# Questions on a Minibinder for a DUF3768 Domain-Containing Protein

The target is a DUF3768 domain-containing protein from Endozoicomonas.

Target sequence: MSEIVKYNDLIRQSLLNLTIKQQLEKAGCRYEINMTASVHHAIENKTGLLQAIAAFDQFNEENDPYGEHDFLNFTFEGHTINAKFDYYAPDLEHGSEDPEDLNKTVRVLTIMLARDYS

Starting minibinder sequence: PRLLRVTIADAEEVDDAERDAVVAELAPMFTSTDDGNEVVEVRVYRYDAPGVTVLIIAAKLADGSEVKDRIQFFDPNQ

This is the structural model for those sequences.
Amino acid sequence: MSEIVKYNDLIRQSLLNLTIKQQLEKAGCRYEINMTASVHHAIENKTGLLQAIAAFDQFNEENDPYGEHDFLNFTFEGHTINAKFDYYAPDLEHGSEDPEDLNKTVRVLTIMLARDYS
Amino acid sequence: PRLLRVTIADAEEVDDAERDAVVAELAPMFTSTDDGNEVVEVRVYRYDAPGVTVLIIAAKLADGSEVKDRIQFFDPNQ
């Protein structure tokens, strides 16, 4: 079982659950949550958006060919939402040398509108 | 910069009105626990820079432990 998919799912679930946040801390899983200003200002029900991200399970071979659960796309309040994980080294400047290794990785979840330019 | 290393020492604690607004808007992130270890206090800290706002949220639990979390808001066009 890949540590990548396990922790990507746990991080999304932790958006609504402090007990899971404590579990992530005890496991040494470092993560960051980013939201674009466009999502922050456009989405009225932030709690509902976080619930949708936490509960998302519509992964298939077309949209998730590597089975990592690292990209979500869905409609919320009439907006197309993308949520994407990236794996950084602890310096937050370079990509992780081994995304399977928690000690070498910071997992960054970015929540954006599909039209956002990054 | 897309990823900022911001700690509570870099940030300012928000007033009660802003804390309550943040908690109301993002409530599940800071209030949902297992039975018996409930959140007894929430503090919110804010750091602002051009195109970036970081919120650091510290939740104190009934057993004396603390859970810190943060969310960064950024303008991808900055």
């Amino acid at each position: 079982m890949s540590e990548i998919v396990k922790y990507n799912d746990l991080i999304r679930q932790s958006l609504l659950n402090l007990t899971i946040k404590q579990q992530l801390e005890k496991a040494g899983c470092r993560y960051e949550i980013n939201m674009t200003a466009s999502v922050h200002h456009a989405i009225e029900n932030k709690t509902g958006l976080l619930q949708a991200i936490a509960a998302f399970d519509q992964f298939n071979e077309e949209n998730d060919p590597y089975g990592e659960h690292d990209f979500l796309n869905f409609t919320f309040e009439g907006h197309t939402i993308n949520a994407k994980f990236d794996y950084y080294a602890p310096d937050l400047e370079h990509g992780s040398e081994d995304p399977e290794d928690l000690n070498k990785t910071v997992r960054v979840l970015t929540i954006m509108l599909a039209r956002d330019y990054s | 910069p897309r990823l900022l290393r911001v700690t509570i020492a870099d940030a300012e604690e928000v007033d009660d009105a802003e804390r309550d607004a943040v908690v109301a808007e993002l409530a599940p992130m800071f209030t949902s626990t297992d039975d018996g270890n409930e959140v007894v206090e929430v503090r919110v800290y804010r750091y602002d820079a051009p195109g970036v706002t970081v919120l650091i949220i510290a939740a104190k639990l009934a057993d004396g432990s603390e859970v810190k979390d943060r969310i960064q808001f950024f303008d991808p066009n900055q």

Every structure and binding outcome here is a computer prediction, not a measurement.

## L3I and L55Y

Problem: If the binder carried L3I in its first loop and L55Y in strand 2, would its binding to the target get stronger?

Solution: Yes, it is predicted to get stronger, and both mutations join the working design. L3 packs on the target's Y88, L92 and V108. I3 keeps L92 and V108 but trades Y88 for E32 and N34. Residue 55 has no steady target contact either way. The greasy side chain at position 3 still suits its mostly greasy surroundings, but the contacts don't show how much each mutation contributes.

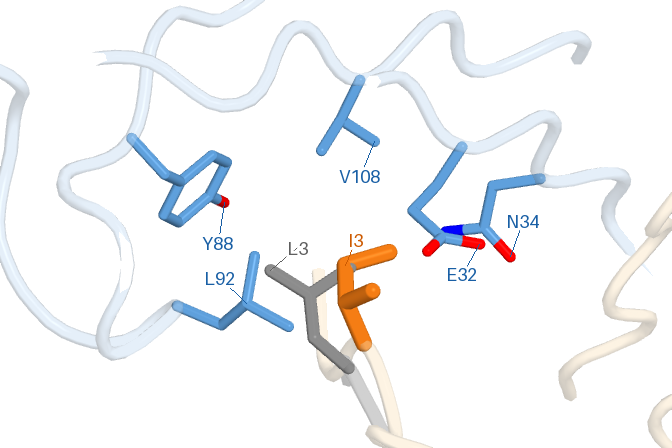
Close-up of L3I, with the old side chain in gray, the new one in orange and the target's E32, N34, Y88, L92 and V108 in blue. Dashes in these pictures mark polar contacts in a single prediction; the text follows the consensus of the predictions, so the two can differ.

## D69E and F74L

Problem: Would the D69E and F74L variant, with both changes in strand 3, be preferred over the working design for engaging the target?

Solution: No, the working design is predicted to bind better. E69 keeps the packing and salt bridge that D69 makes with the target's K21, and adds an H-bond to Y31. L74 keeps its backbone pairing with M35 and A37 and its packing on N34, but loses M35, T36 and T110 as packing partners. A likely reason is that leucine lacks phenylalanine's broad aromatic ring.

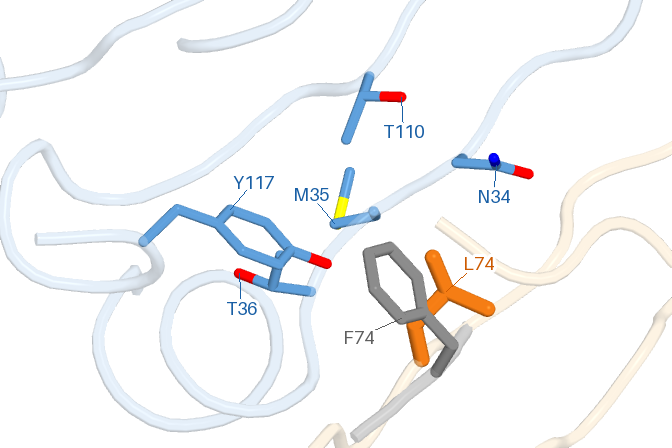
Close-up of F74L, with the target's N34, M35, T36, T110 and Y117 drawn.

## L26E and S65N

Problem: Explain how L26E, in the loop after helix 1, and S65N, in strand 3, change binding to the target.

Solution: Together they are predicted to erode it, so the working design stays. L26 packs on the target's K46; E26 gives that up for an H-bond to H40. S65 has an H-bond to Q22, while N65 only grazes that residue. The neighboring E25 also loses its salt bridge with K46. The weakened hold on K46 may matter, but the two mutations can't be separated.

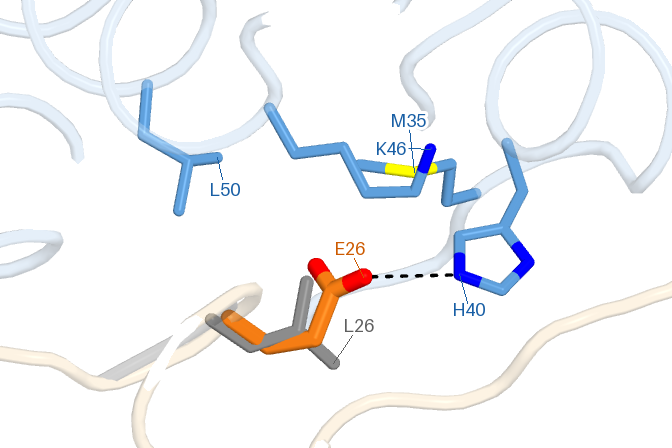
Close-up of L26E, with the target's M35, H40, K46 and L50 drawn.

## L61I and Q72N

Problem: I would be grateful to learn whether the L61I and Q72N variant, changed in strands 2 and 3, is expected to keep, gain or lose binding to the target.

Solution: It is likely to lose binding, so neither mutation is kept. Yet the direct contacts look healthy. I61 packs on the target's L18, which L61 only brushes. N72 keeps Q72's backbone pairing with I33 and M35 and its H-bond to N34, and adds one to E32. Nearby, I3 loses N34 and I71 loses I33, but the contacts don't clearly explain the result.

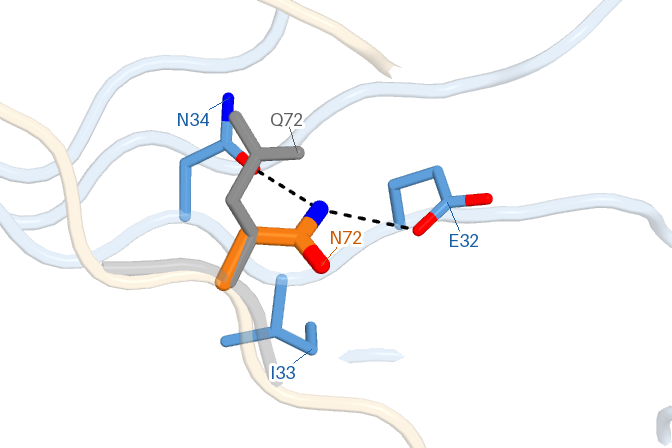
Close-up of Q72N, with the target's E32, I33 and N34 drawn.

## E25L and L26E

Problem: If the binder carried E25L at the end of helix 1 and L26E in the loop beside it, would its binding to the target get stronger?

Solution: No, binding is predicted to stay about the same, and the working design is unchanged. E25 packs on the target's K46 and forms a salt bridge with it. L25 still packs there, but has no charge to offer the lysine. E26 leaves K46 for L16. Meanwhile, the binder's D34 gains H-bonds to N17 and T19, which may offset the lost salt bridge.

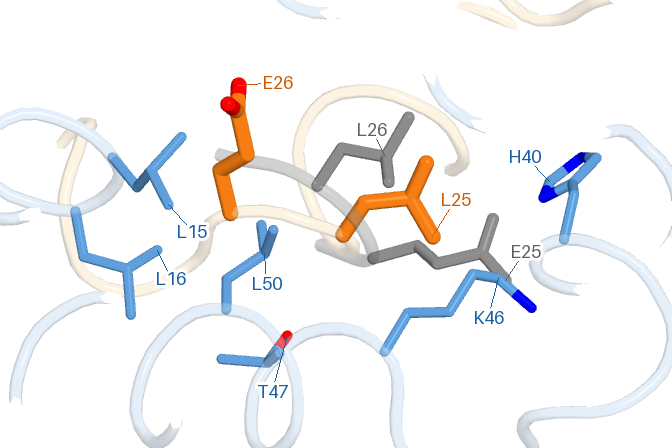
Close-up of E25L and L26E, with the target's L15, L16, H40, K46, T47 and L50 drawn.

## E25L and P28N

Problem: Would the E25L and P28N variant, changed at the end of helix 1 and in helix 2, be preferred over the working design for engaging the target?

Solution: No, the working design is predicted to bind better. L25 again packs on the target's K46 without the salt bridge. P28 packs on L16 and T47, whereas N28 has no steady contact at all. L26 also lets go of K46. The polar asparagine is probably a poorer match for greasy L16, though E25L may share the blame.

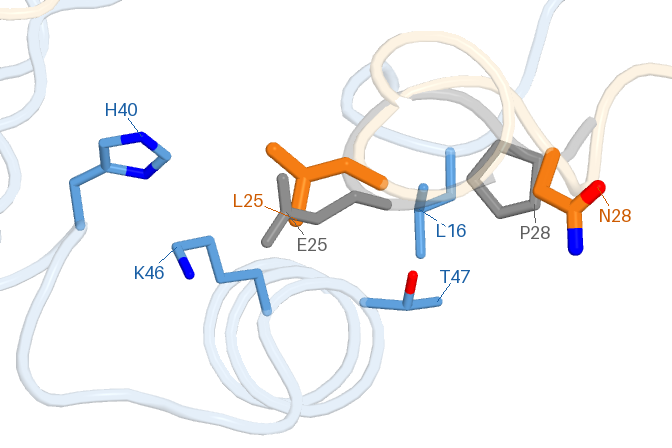
Close-up of E25L and P28N, with the target's L16, H40, K46 and T47 drawn.

## L26I and L61Y

Problem: Explain how L26I, in the loop after helix 1, and L61Y, in strand 2, change binding to the target.

Solution: The pair is predicted to erode it, and neither is carried forward. The contacts don't say why. I26 packs on the target's K46 just as L26 does, and Y61 packs on L18, where L61 makes only slight contact. The binder's P1 and R70 even pick up contacts with Y88 and E32.

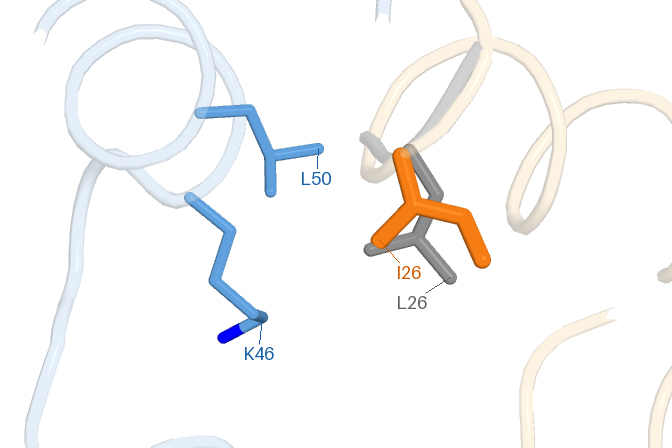
Close-up of L26I, with the target's K46 and L50 drawn.

## P1K and F73Y

Problem: I would be grateful to learn whether the P1K and F73Y variant, changed at the first residue and in strand 3, is expected to keep, gain or lose binding to the target.

Solution: It is likely to lose binding, so the working design stands. Y73 packs on the target's M35 and H40, exactly as F73 does, and residue 1 makes only slight contact before and after. The losses lie elsewhere: I3 and Q72 each give up a contact with N34, and M29 gives up L18. Which mutation causes them is unclear.

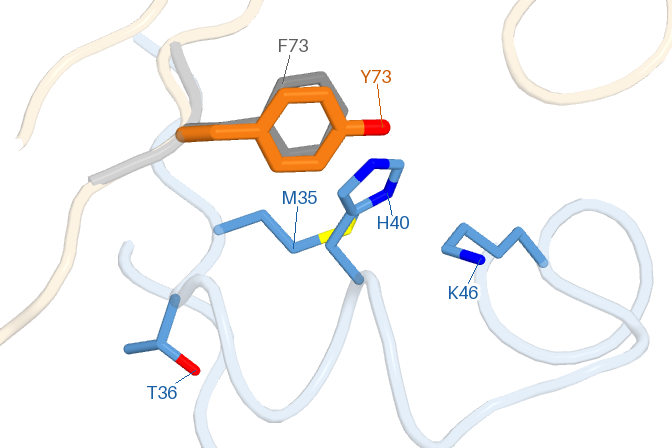
Close-up of F73Y, with the target's M35, T36, H40 and K46 drawn.

## R5W and M29W

Problem: If the binder carried R5W in its first loop and M29W in helix 2, would its binding to the target get stronger?

Solution: No, it is predicted to stay about the same, and neither mutation is adopted. R5 has an H-bond to the backbone of the target's P90 and packs on L92. W5 loses the H-bond, keeps L92 and adds R30, Y31 and V106. W29 keeps M29's packing on L16, L18 and K21 and adds L15 and N17. However, I3 loses E32 and N34, which may cancel the gains from these large aromatic rings.

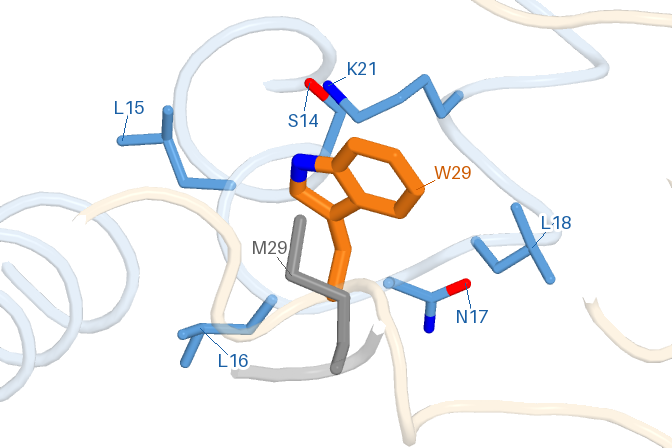
Close-up of M29W, with the target's S14, L15, L16, N17, L18 and K21 drawn.

## R70L and Q72G

Problem: Would the R70L and Q72G variant, with both changes in strand 3, be preferred over the working design for engaging the target?

Solution: No, the working design is predicted to bind better. R70 forms a salt bridge with the target's E32; uncharged L70 can only pack on it. G72 keeps the backbone pairing with I33 and M35 but, with no side chain, loses Q72's H-bond to N34. Either loss, or both, could account for the drop.

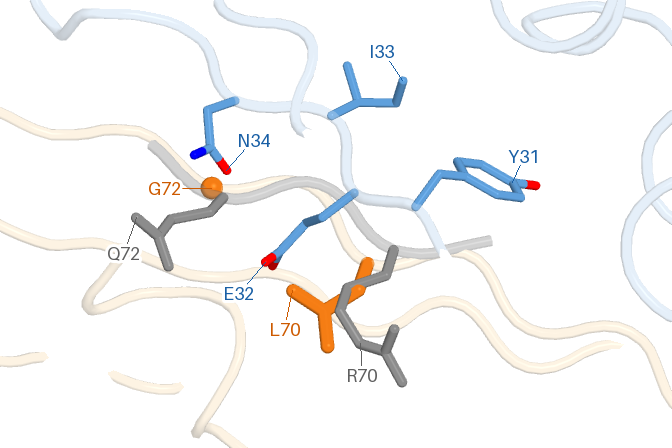
Close-up of R70L and Q72G, with the target's Y31, E32, I33 and N34 drawn.

## L26E and Q72G

Problem: Explain how L26E, in the loop after helix 1, and Q72G, in strand 3, change binding to the target.

Solution: Together they are predicted to erode it badly, and the working design remains in place. E26 still packs on the target's K46 and gains an H-bond to H40. G72 keeps its backbone pairing but loses the H-bond to N34. I3 also loses E32 and N34. The missing side chain at position 72 may contribute, but these contacts alone don't account for so large a drop.

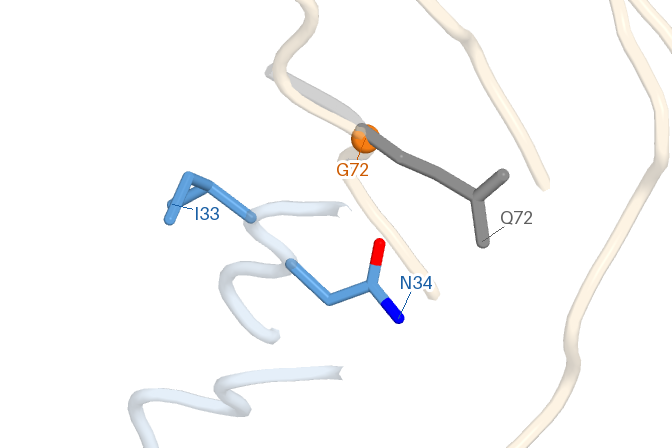
Close-up of Q72G, with the target's I33 and N34 drawn.

## D34N and V67A

Problem: I would be grateful to learn whether the D34N and V67A variant, changed in the loop after helix 2 and in strand 3, is expected to keep, gain or lose binding to the target.

Solution: It is likely to keep it, with no gain to carry forward. V67 packs on the target's L18, K21 and Q22; the smaller A67 holds only Q22. The binder's N34 now packs on L18, where D34 has no steady contact. That may make up for the trimmed side chain.

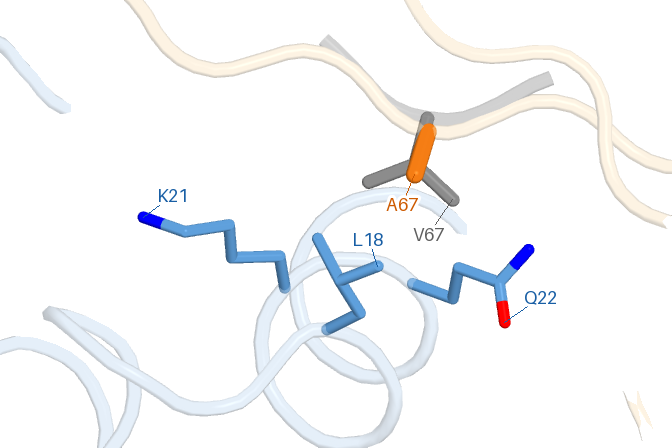
Close-up of V67A, with the target's L18, K21 and Q22 drawn.

## P1Y and E25N

Problem: If the binder carried P1Y at its first residue and E25N at the end of helix 1, would its binding to the target get stronger?

Solution: No, it is predicted to weaken instead, so both are dropped. N25 keeps the backbone H-bonds to the target's T47 but loses the packing and salt bridge with K46, since asparagine is neutral. Y1 makes only slight contact, as P1 does. I3 and Q72 also lose N34, so the missing charge is a likely cause but not a proven one.

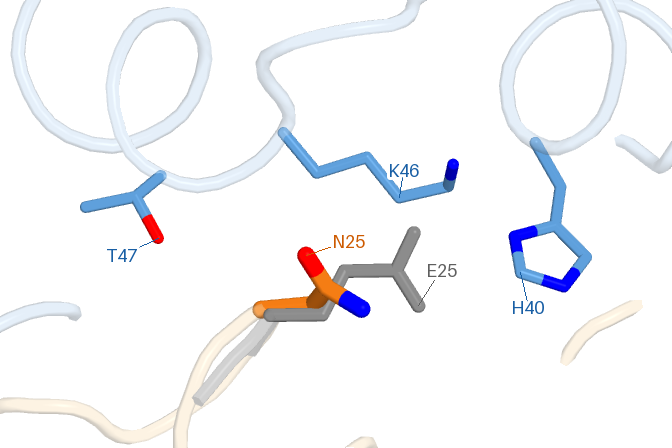
Close-up of E25N, with the target's H40, K46 and T47 drawn.

## R70M and F74Y

Problem: Would the R70M and F74Y variant, with both changes in strand 3, be preferred over the working design for engaging the target?

Solution: No, the working design is predicted to bind far better. M70 carries no charge, so the salt bridge with the target's E32 disappears. Y74 keeps the backbone pairing with M35 and A37 but loses all of F74's packing on N34, M35, T36 and T110. Tyrosine's added polar group may fit this spot poorly, though the two losses arrive together.

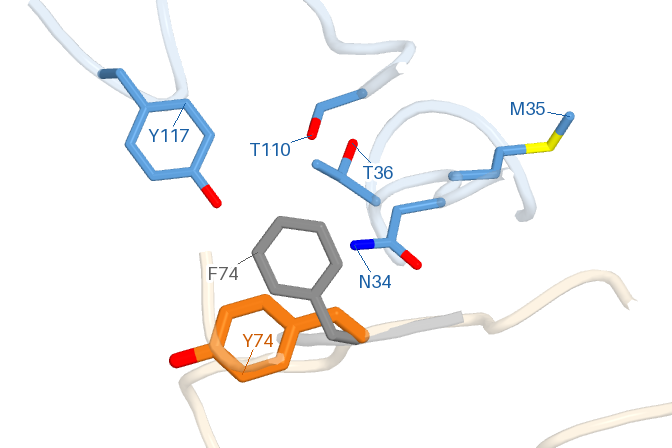
Close-up of F74Y, with the target's N34, M35, T36, T110 and Y117 drawn.

## M29Y and V67Y

Problem: Explain how M29Y, in helix 2, and V67Y, in strand 3, change binding to the target.

Solution: They are predicted to leave it about as it is, and the working design is kept. Y67 retains V67's packing on the target's L18, K21 and Q22, and its larger side chain adds E25 and an H-bond to Y31. Y29 keeps L16 and K21 but loses L18. P28 and S65 also lose contacts, with T47 and Q22, which may balance the gains.

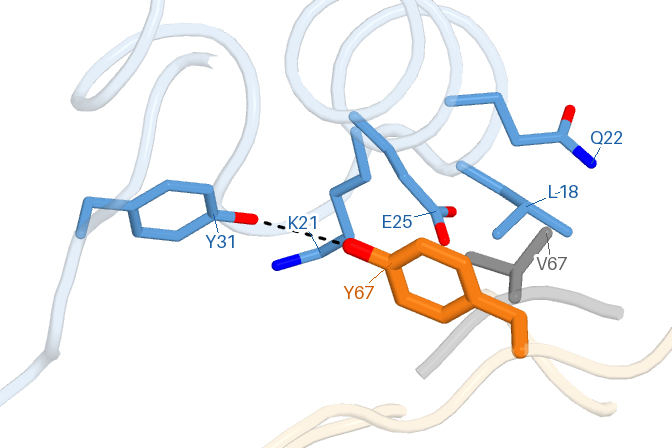
Close-up of V67Y, with the target's L18, K21, Q22, E25 and Y31 drawn.

## S32N and D69T

Problem: I would be grateful to learn whether the S32N and D69T variant, changed in the loop after helix 2 and in strand 3, is expected to keep, gain or lose binding to the target.

Solution: It is likely to gain binding, and both mutations enter the working design. S32 has no steady contact, while N32 makes an H-bond to the backbone of the target's L16 and pairs backbone to backbone with L18. T69 still packs on K21 but, being uncharged, loses D69's salt bridge. The new H-bonds at position 32 probably outweigh that loss, though the mutations aren't tested apart.

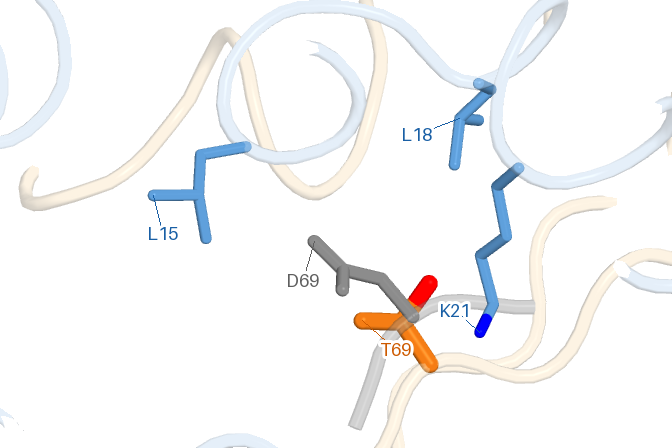
Close-up of D69T, with the target's L15, L18 and K21 drawn.

## The final design

The best design carries L3I, L55Y, S32N and D69T, and its predicted binding is far stronger than the starting design's.

Final sequence: PRILRVTIADAEEVDDAERDAVVAELAPMFTNTDDGNEVVEVRVYRYDAPGVTVYIIAAKLADGSEVKTRIQFFDPNQ

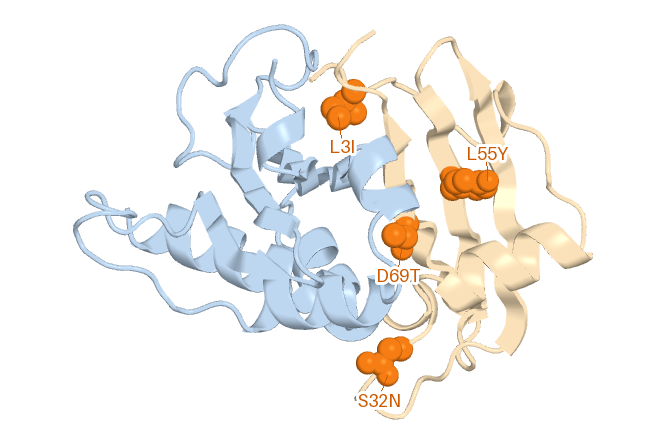
The whole final complex, with the target in pale blue, the binder in pale orange and the side chains that differ from the start as orange spheres.

## What does this target want from a binder?

Problem: Which positions carry the interface, and what does each need?

Solution: The predictions favor a strand 3 that pairs with the target's I33, M35 and A37 and keeps its side chains. Phenylalanine is favored at 74, since both leucine and tyrosine lose packing there in weaker variants. Arginine at 70 faces E32, and both uncharged replacements come with losses. Glutamine at 72 is the safest choice, as asparagine and glycine both appear only in weaker variants.

Near K46, glutamate at 25 is favored for its charge, although E25L with L26E holds steady. Proline at 28 supplies packing that asparagine lacks. Asparagine at 32 and a greasy isoleucine at 3 belong to the variants that improve.

Positions 29 and 67 appear tolerant of changes in size. The salt bridge from position 69 to K21 looks dispensable: threonine there accompanies a gain.

The pattern to avoid is removing charge opposite E32 or K46, or shrinking or adding polarity to the aromatic side chain at 74. Because every variant pairs two mutations, these remain leanings rather than rules.